The target is a Streptococcus sanguinis protein annotated as an NTP pyrophosphohydrolase, a group including oxidative damage repair enzymes.

Target sequence: MTVKLISHTLIEKEGKYLLIKRSKIKRGLPNVYPSYWDIPGGSVEENELPREAALREAMEEVNQKILIDKIIHEDSQFDASKDTVFTRLVYAGRITEQRDIILVP

Starting nanobody, numbered sequentially along the chain: QVQLVESGGGLVQAGGSLRLSCAASGRTFSILIMGWFRQAPGKERDIVAAIFLLVDRTYYADSVKGRFTISRDNAKNTVYLQMNSLKPEDTAVYYCNALAFGPSSSGRYVSWGQGTQVTVSS

Predicted structure:
């Protein structure tokens, strides 16, 4: 049985949270397609610590440098088809350097 | 998979109120965000309000701020949209939406309700 880690960050600035609008064109201007709001994050890579993955994903997905304050949530699920436990770590974080982003209050 | 069932829609005169409910059921997963979207005929589905469950924070579209309130009842796994001071332009099908973690590294369960019609007459 394998355990794989996934890191996410709920990023705050000035009382608002940074979310990703998931759509066909997620790196362009906001589009008119049906979408959903998500938080930044992804798989912890080989030789990478969970906090490092959270920082990397924030830069990759929302172009922000962040400071991680604490872990606020854990969620683990077993996928029998892959004989794998997926564990998600959700951090609370703050922006340390302003970049162009879409903020959701 | 999370199943969402909306209720509470109907016909109401301008200035009136309605309360929409969205009950979540199914396998227990960590739901991150629940919200309401609406779609008027010929238009795209737009966000109305959302609640961020991990931090208990709310978001409202500008067109509904001060008139609509999103809330939750943790004991019933239910999210509500209280709609006051309704206007004809609020007429739409209202959809409940939930984002939950799935079992894989990229997995997300995005669930939508069937929709409930809200009609505001002048």

All structures here are predictions, and every verdict on binding is computed from their interfaces rather than measured.

## Variant 1

The binder edits are Leu32→Ile in CDR1 and Ser106→Pro in CDR3. Leu32 packs against target Ile39, while Ser106 grazes target Arg88.

Predicted affinity rises over the starting design, making this the baseline. Ile32 keeps the Ile39 contact, and the Pro106 backbone hydrogen-bonds to Arg88 as binder Gly102 stops doing so. Proline may steady the loop, though either edit could be responsible.

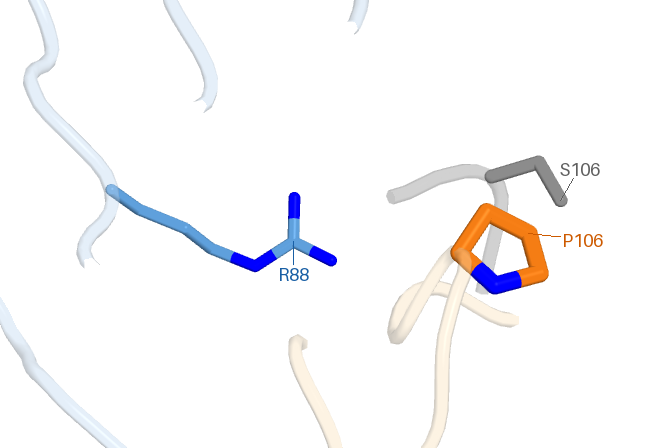
Ser106→Pro beside target Arg88, with the old side chain gray, the new one orange and target residues blue. The close-ups each come from a single predicted structure, whose polar contacts are dashed; some don't hold up in repeat predictions, and the text doesn't count them.

## Variant 2

Tyr59→Trp enlarges a CDR2 residue that has no consistent contact with the target.

The variant scores about level with the baseline and is set aside. Trp59 only brushes target Lys16, so the larger ring apparently finds little to pack against.

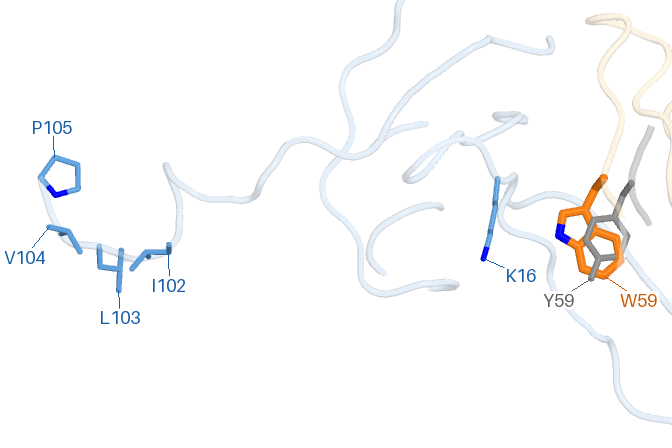
Tyr59→Trp near target Lys16.

## Variant 3

Tyr59→Asn replaces the same unengaged ring with a small polar side chain.

This variant outperforms the baseline in silico and replaces it. Asn59 hydrogen-bonds to the backbone of target Gly15. An exposed loop backbone offers polar partners, which probably suit a short amide better than a ring.

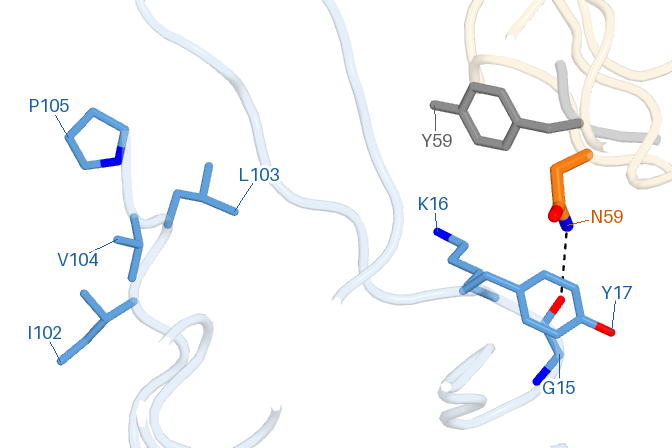
Tyr59→Asn near target Gly15, Lys16 and Tyr17.

## Variant 4

Ile33→Ala in CDR1 accompanies Val55→Lys in CDR2. Ile33 lightly touches target Leu19 and Ile39, and Val55 packs on target Leu10.

The pair is computed to be unfavorable and is dropped. Ala33 meets target Trp37 and Lys55 lies against target Tyr17 and Ile72, while binder Ile32 and Leu54 lose some packing. A charge in this hydrophobic patch may be costly, as may trimming Ile33.

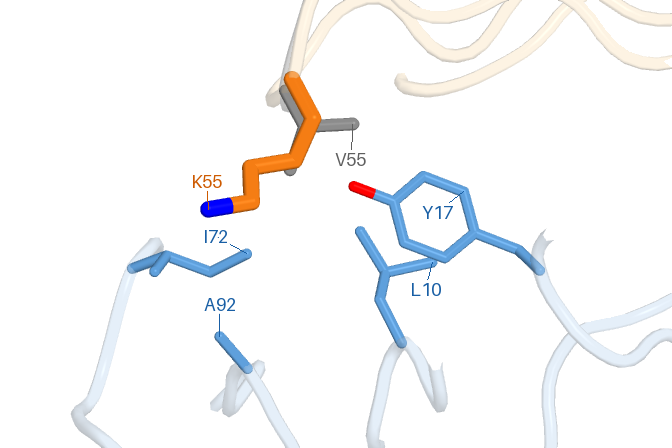
Val55→Lys among target Leu10, Tyr17 and Ile72.

## Variant 5

Gly107→Pro and Arg108→Pro alter CDR3. The Gly107 backbone hydrogen-bonds to target Arg88. Arg108 contacts target His8 and forms a salt bridge with Asp38, but lies near the target's positive Arg22.

Predicted affinity holds steady, so the baseline stays. Pro107 grazes Asp38 and Pro108 packs against it. Relief of charge repulsion, or a stiffer loop, may offset the lost salt bridge.

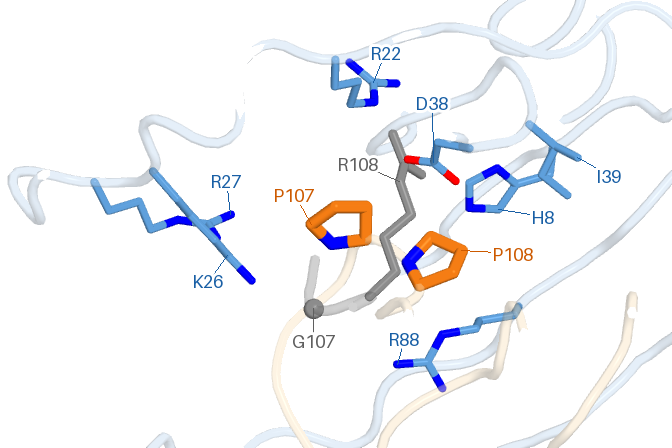
Gly107→Pro and Arg108→Pro near target His8, Arg22, Asp38 and Arg88.

## Variant 6

Ser30→Tyr replaces a CDR1 residue that hydrogen-bonds to target Asp75.

The edit is computed to be neutral and is not kept. Tyr30 rests on target Asp75 and Gln77, plausibly trading a hydrogen bond for packing of similar value.

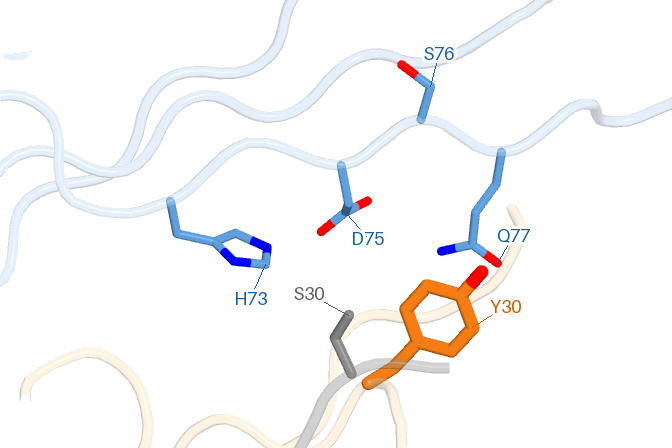
Ser30→Tyr beside target Asp75 and Gln77.

## Variant 7

Val110→Asn changes a CDR3 residue that packs on target Tyr36.

The variant is predicted to bind more tightly and becomes the baseline. Asn110 retains Tyr36, adds packing on target Trp37 and hydrogen-bonds to its backbone. The amide likely helps by supplying a bond that valine's side chain cannot make.

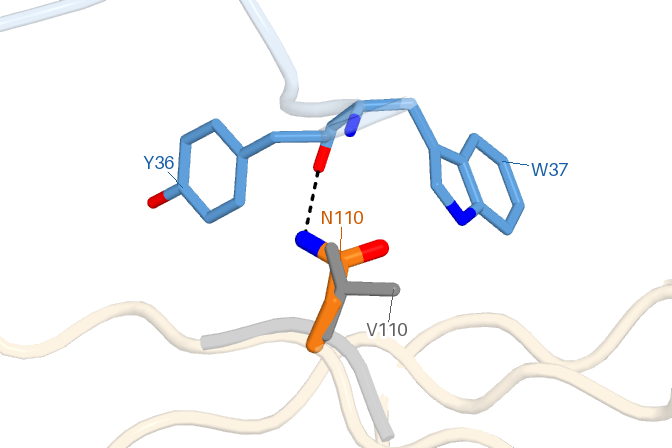
Val110→Asn against target Tyr36 and Trp37.

## Variant 8

Ile32→Leu and Asn59→Tyr restore starting residues. In the baseline, Ile32 just reaches target Ile39, while Asn59 packs on target Lys16 and bonds to the Gly15 and Tyr17 backbone.

Predicted affinity falls, and the baseline stands. Leu32 packs on Ile39, but Tyr59 makes no lasting contact, and the salt bridge from binder Asp62 to Lys16 disappears. Given variant 3, losing Asn59 is the likelier cause.

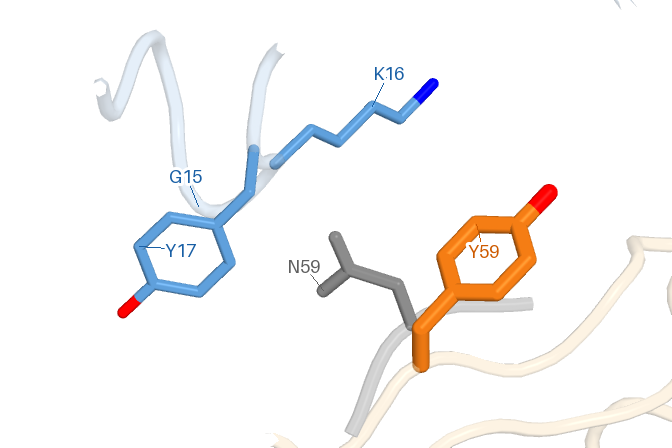
Asn59→Tyr near target Gly15, Lys16 and Tyr17.

## Variant 9

Val55→Arg is paired with Phe101→Ser in CDR3. Val55 contacts target Leu10 and Tyr17, and Phe101 sits against target His8, Asp75, Arg88 and Val90.

The variant scores far below the baseline and is discarded. Its placement on the target is too uncertain to assign contacts. Both edits replace hydrophobic packing residues with polar ones, and either could be damaging.

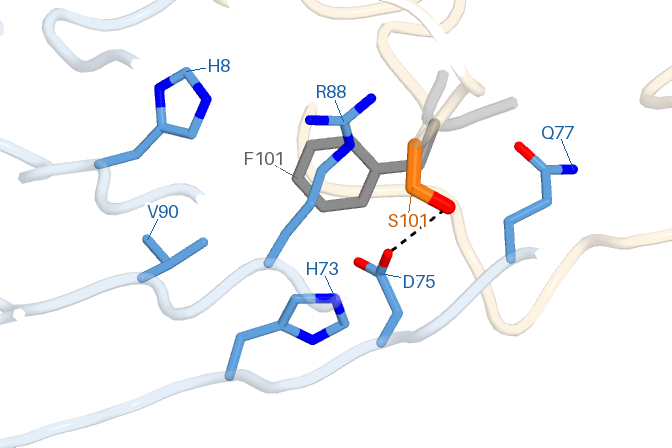
Phe101→Ser with target His8, Asp75, Arg88 and Val90.

## Variant 10

Arg57→Leu changes a CDR2 residue lying on target Tyr17. Phe101→Asp puts an acid where the ring meets target His8, Asp75, Arg88 and Val90.

Predicted affinity falls steeply, with no reliable binding arrangement, and neither edit is kept. Aspartate would give up the ring's packing and could repel Asp75, although the effect of Leu57 cannot be separated.

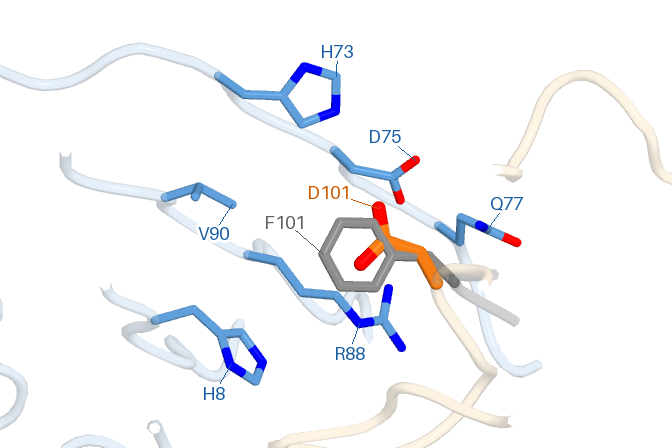
Phe101→Asp, laid onto the earlier design's pose, near target His8, Asp75, Arg88 and Val90.

## Variant 11

Asn59→Trp comes with Phe101→Ser. Asn59 holds the target's Gly15–Tyr17 loop, and Phe101 covers the site around target His8 and Val90.

This combination underperforms badly in silico and is dropped. Trp59 has no stable partner. Ser101 hydrogen-bonds to target Asp75 and touches Arg88, but leaves His8 and Val90. The large losses shared by variants 9 to 11 suggest that position 101 needs its ring, though none tests this alone.

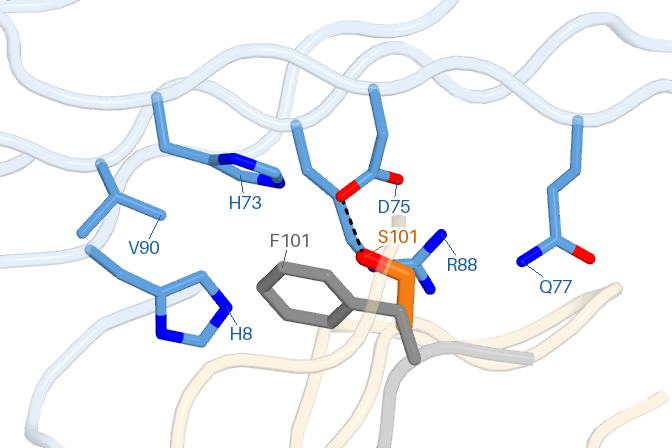
Phe101→Ser near target His8, Asp75, Arg88 and Val90.

## Variant 12

The edits are Ile32→Asn and, in CDR3, Leu99→Val. Ile32 skims target Ile39, and Leu99 packs against target Asp38.

The variant is predicted to bind far more weakly, so the baseline remains. No dependable model of the complex emerges. Polarity at 32 or shorter reach at 99 may matter, but such modest contacts do not explain so large a drop.

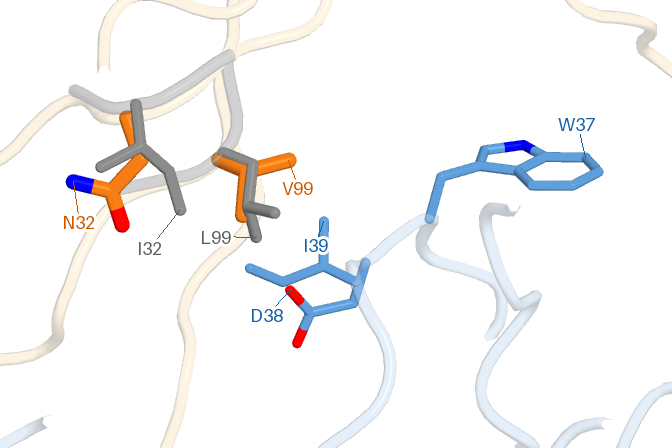
Ile32→Asn and Leu99→Val near target Trp37, Asp38 and Ile39.

## Variant 13

Phe52→Trp enlarges a CDR2 ring nestled against target Leu10, Tyr17 and Leu19.

The edit is computed to be unfavorable and is not kept. Trp52 touches the same residues, but binder Asn59 loses its hold on target Lys16 and Tyr17, and binder Glu44 loses its salt bridge to target Lys21. The extra bulk probably displaces neighboring parts of the interface.

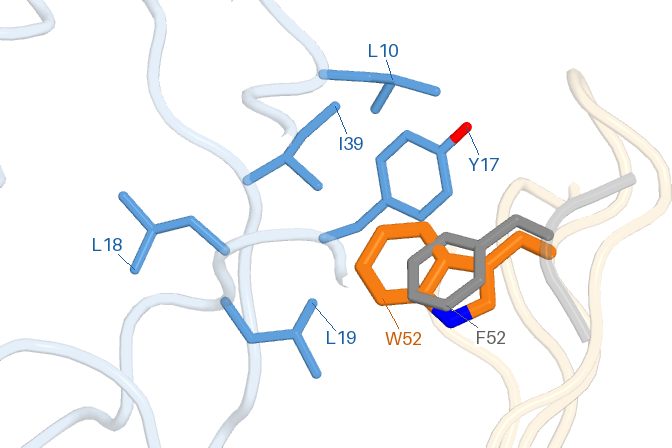
Phe52→Trp against target Leu10, Tyr17 and Leu19.

## Variant 14

Phe101→Trp and Tyr109→Asp both lie in CDR3. Phe101 packs on target His8, Asp75, Arg88 and Val90, whereas Tyr109 has no regular target partner.

Predicted affinity is essentially unchanged, and the baseline stays. Trp101 preserves the ring's contacts, and Asp109 remains unengaged. The site appears to accept another large aromatic residue.

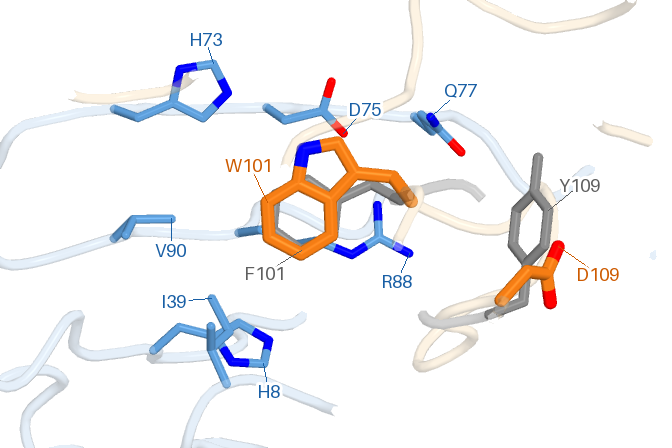
Phe101→Trp and Tyr109→Asp, with target His8, Asp75, Arg88 and Val90.

## Variant 15

Leu99→Phe and Ser104→Tyr add rings to CDR3. Leu99 touches target Asp38, and the Ser104 backbone hydrogen-bonds to target Arg88.

The variant scores above the baseline and takes its place. Phe99 spreads across target Trp37, Asp38 and Ile39, while the Tyr104 backbone bonds to target Gln77. Broader packing or a repositioned loop could explain the gain.

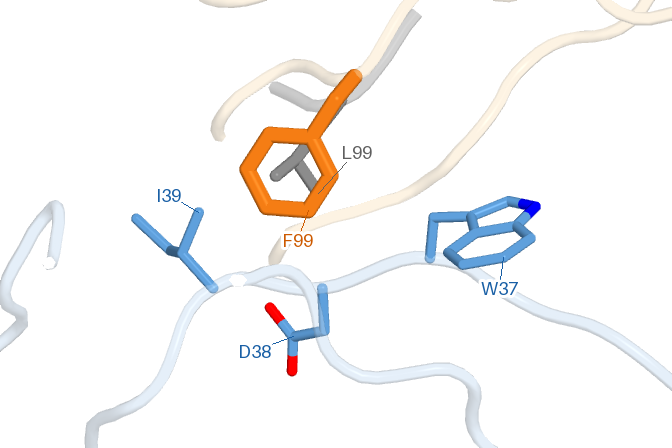
Leu99→Phe against target Trp37, Asp38 and Ile39.

## Variant 16

Phe99→Leu reverses the edit that reaches target Trp37 and Ile39. Gly102→Ile adds a side chain where the CDR3 backbone bonds to target Arg88.

Predicted affinity rises, and this becomes the baseline. Leu99 touches only target Asp38, and Ile102 keeps the Arg88 bond. Binder Phe101 regains packing on target His8, lost in variant 15, and binder Tyr104 now packs on Gln77. Isoleucine may shape the loop favorably, though the reversal could also contribute.

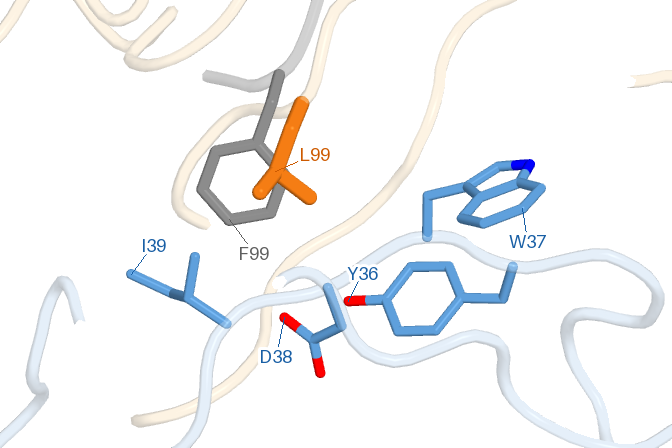
Phe99→Leu near target Trp37, Asp38 and Ile39.

## Variant 17

The edits are Arg108→His and Asn110→His. Arg108 packs on target His8, pairs with Asp38 and bonds to the Ile39 and Gly41 backbone. Asn110 engages target Tyr36 and Trp37.

The variant underperforms in silico and is set aside. His110 preserves the asparagine's contacts, but His108 only packs on Asp38 and Ile39. Binder Glu44 and Asn59 also lose contacts. Arginine's lost bonds may contribute, yet variant 5 tolerates its removal, so the cause is uncertain.

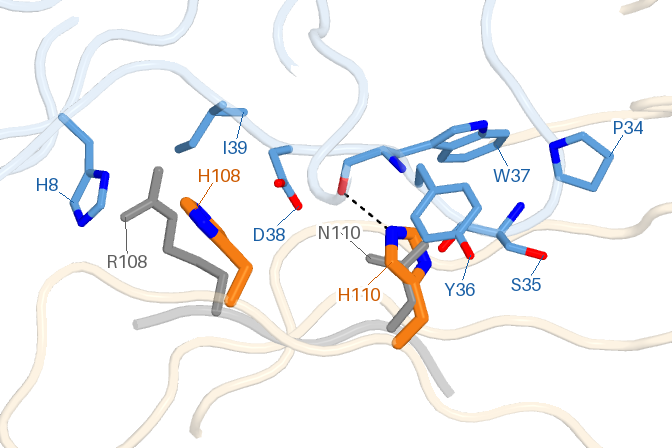
Arg108→His and Asn110→His near target His8, Tyr36, Trp37 and Asp38.

## What the predictions favor

Variant 16 is the best design overall, scoring far above the start with a confidently modelled interface. It carries Leu32→Ile, Tyr59→Asn, Gly102→Ile, Ser104→Tyr, Ser106→Pro and Val110→Asn.

Final sequence: QVQLVESGGGLVQAGGSLRLSCAASGRTFSIIIMGWFRQAPGKERDIVAAIFLLVDRTNYADSVKGRFTISRDNAKNTVYLQMNSLKPEDTAVYYCNALAFIPYSPGRYNSWGQGTQVTVSS

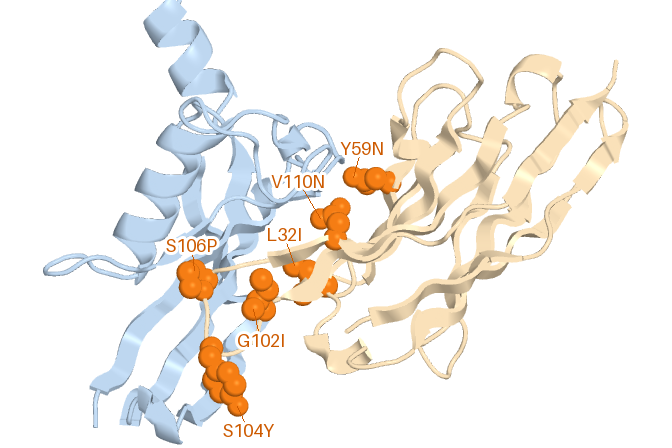
The final complex, with the target pale blue, the binder pale orange and side chains differing from the start as orange spheres.

The predictions favor a large aromatic at binder position 101, against target His8, Arg88 and Val90. Binder Phe52 and Val55 supply hydrophobic packing around target Leu10 and Tyr17. The clearest gains, each from a lone edit, come from asparagines at 59 and 110, which bond to exposed target backbone.

In CDR3, Ile102 bonds through its backbone to target Arg88, Tyr104 covers target Gln77, Phe78, Asp79 and Phe86, and Pro106 meets target Ile6 and Gly42. These residues are favored in combination, with their individual shares unknown.

The predictions argue against tryptophan at 52 and large rings at 59. On the evidence of paired edits, they also discourage small polar residues at 101, positive charge at 55, Asn32 with Val99, and histidines together at 108 and 110.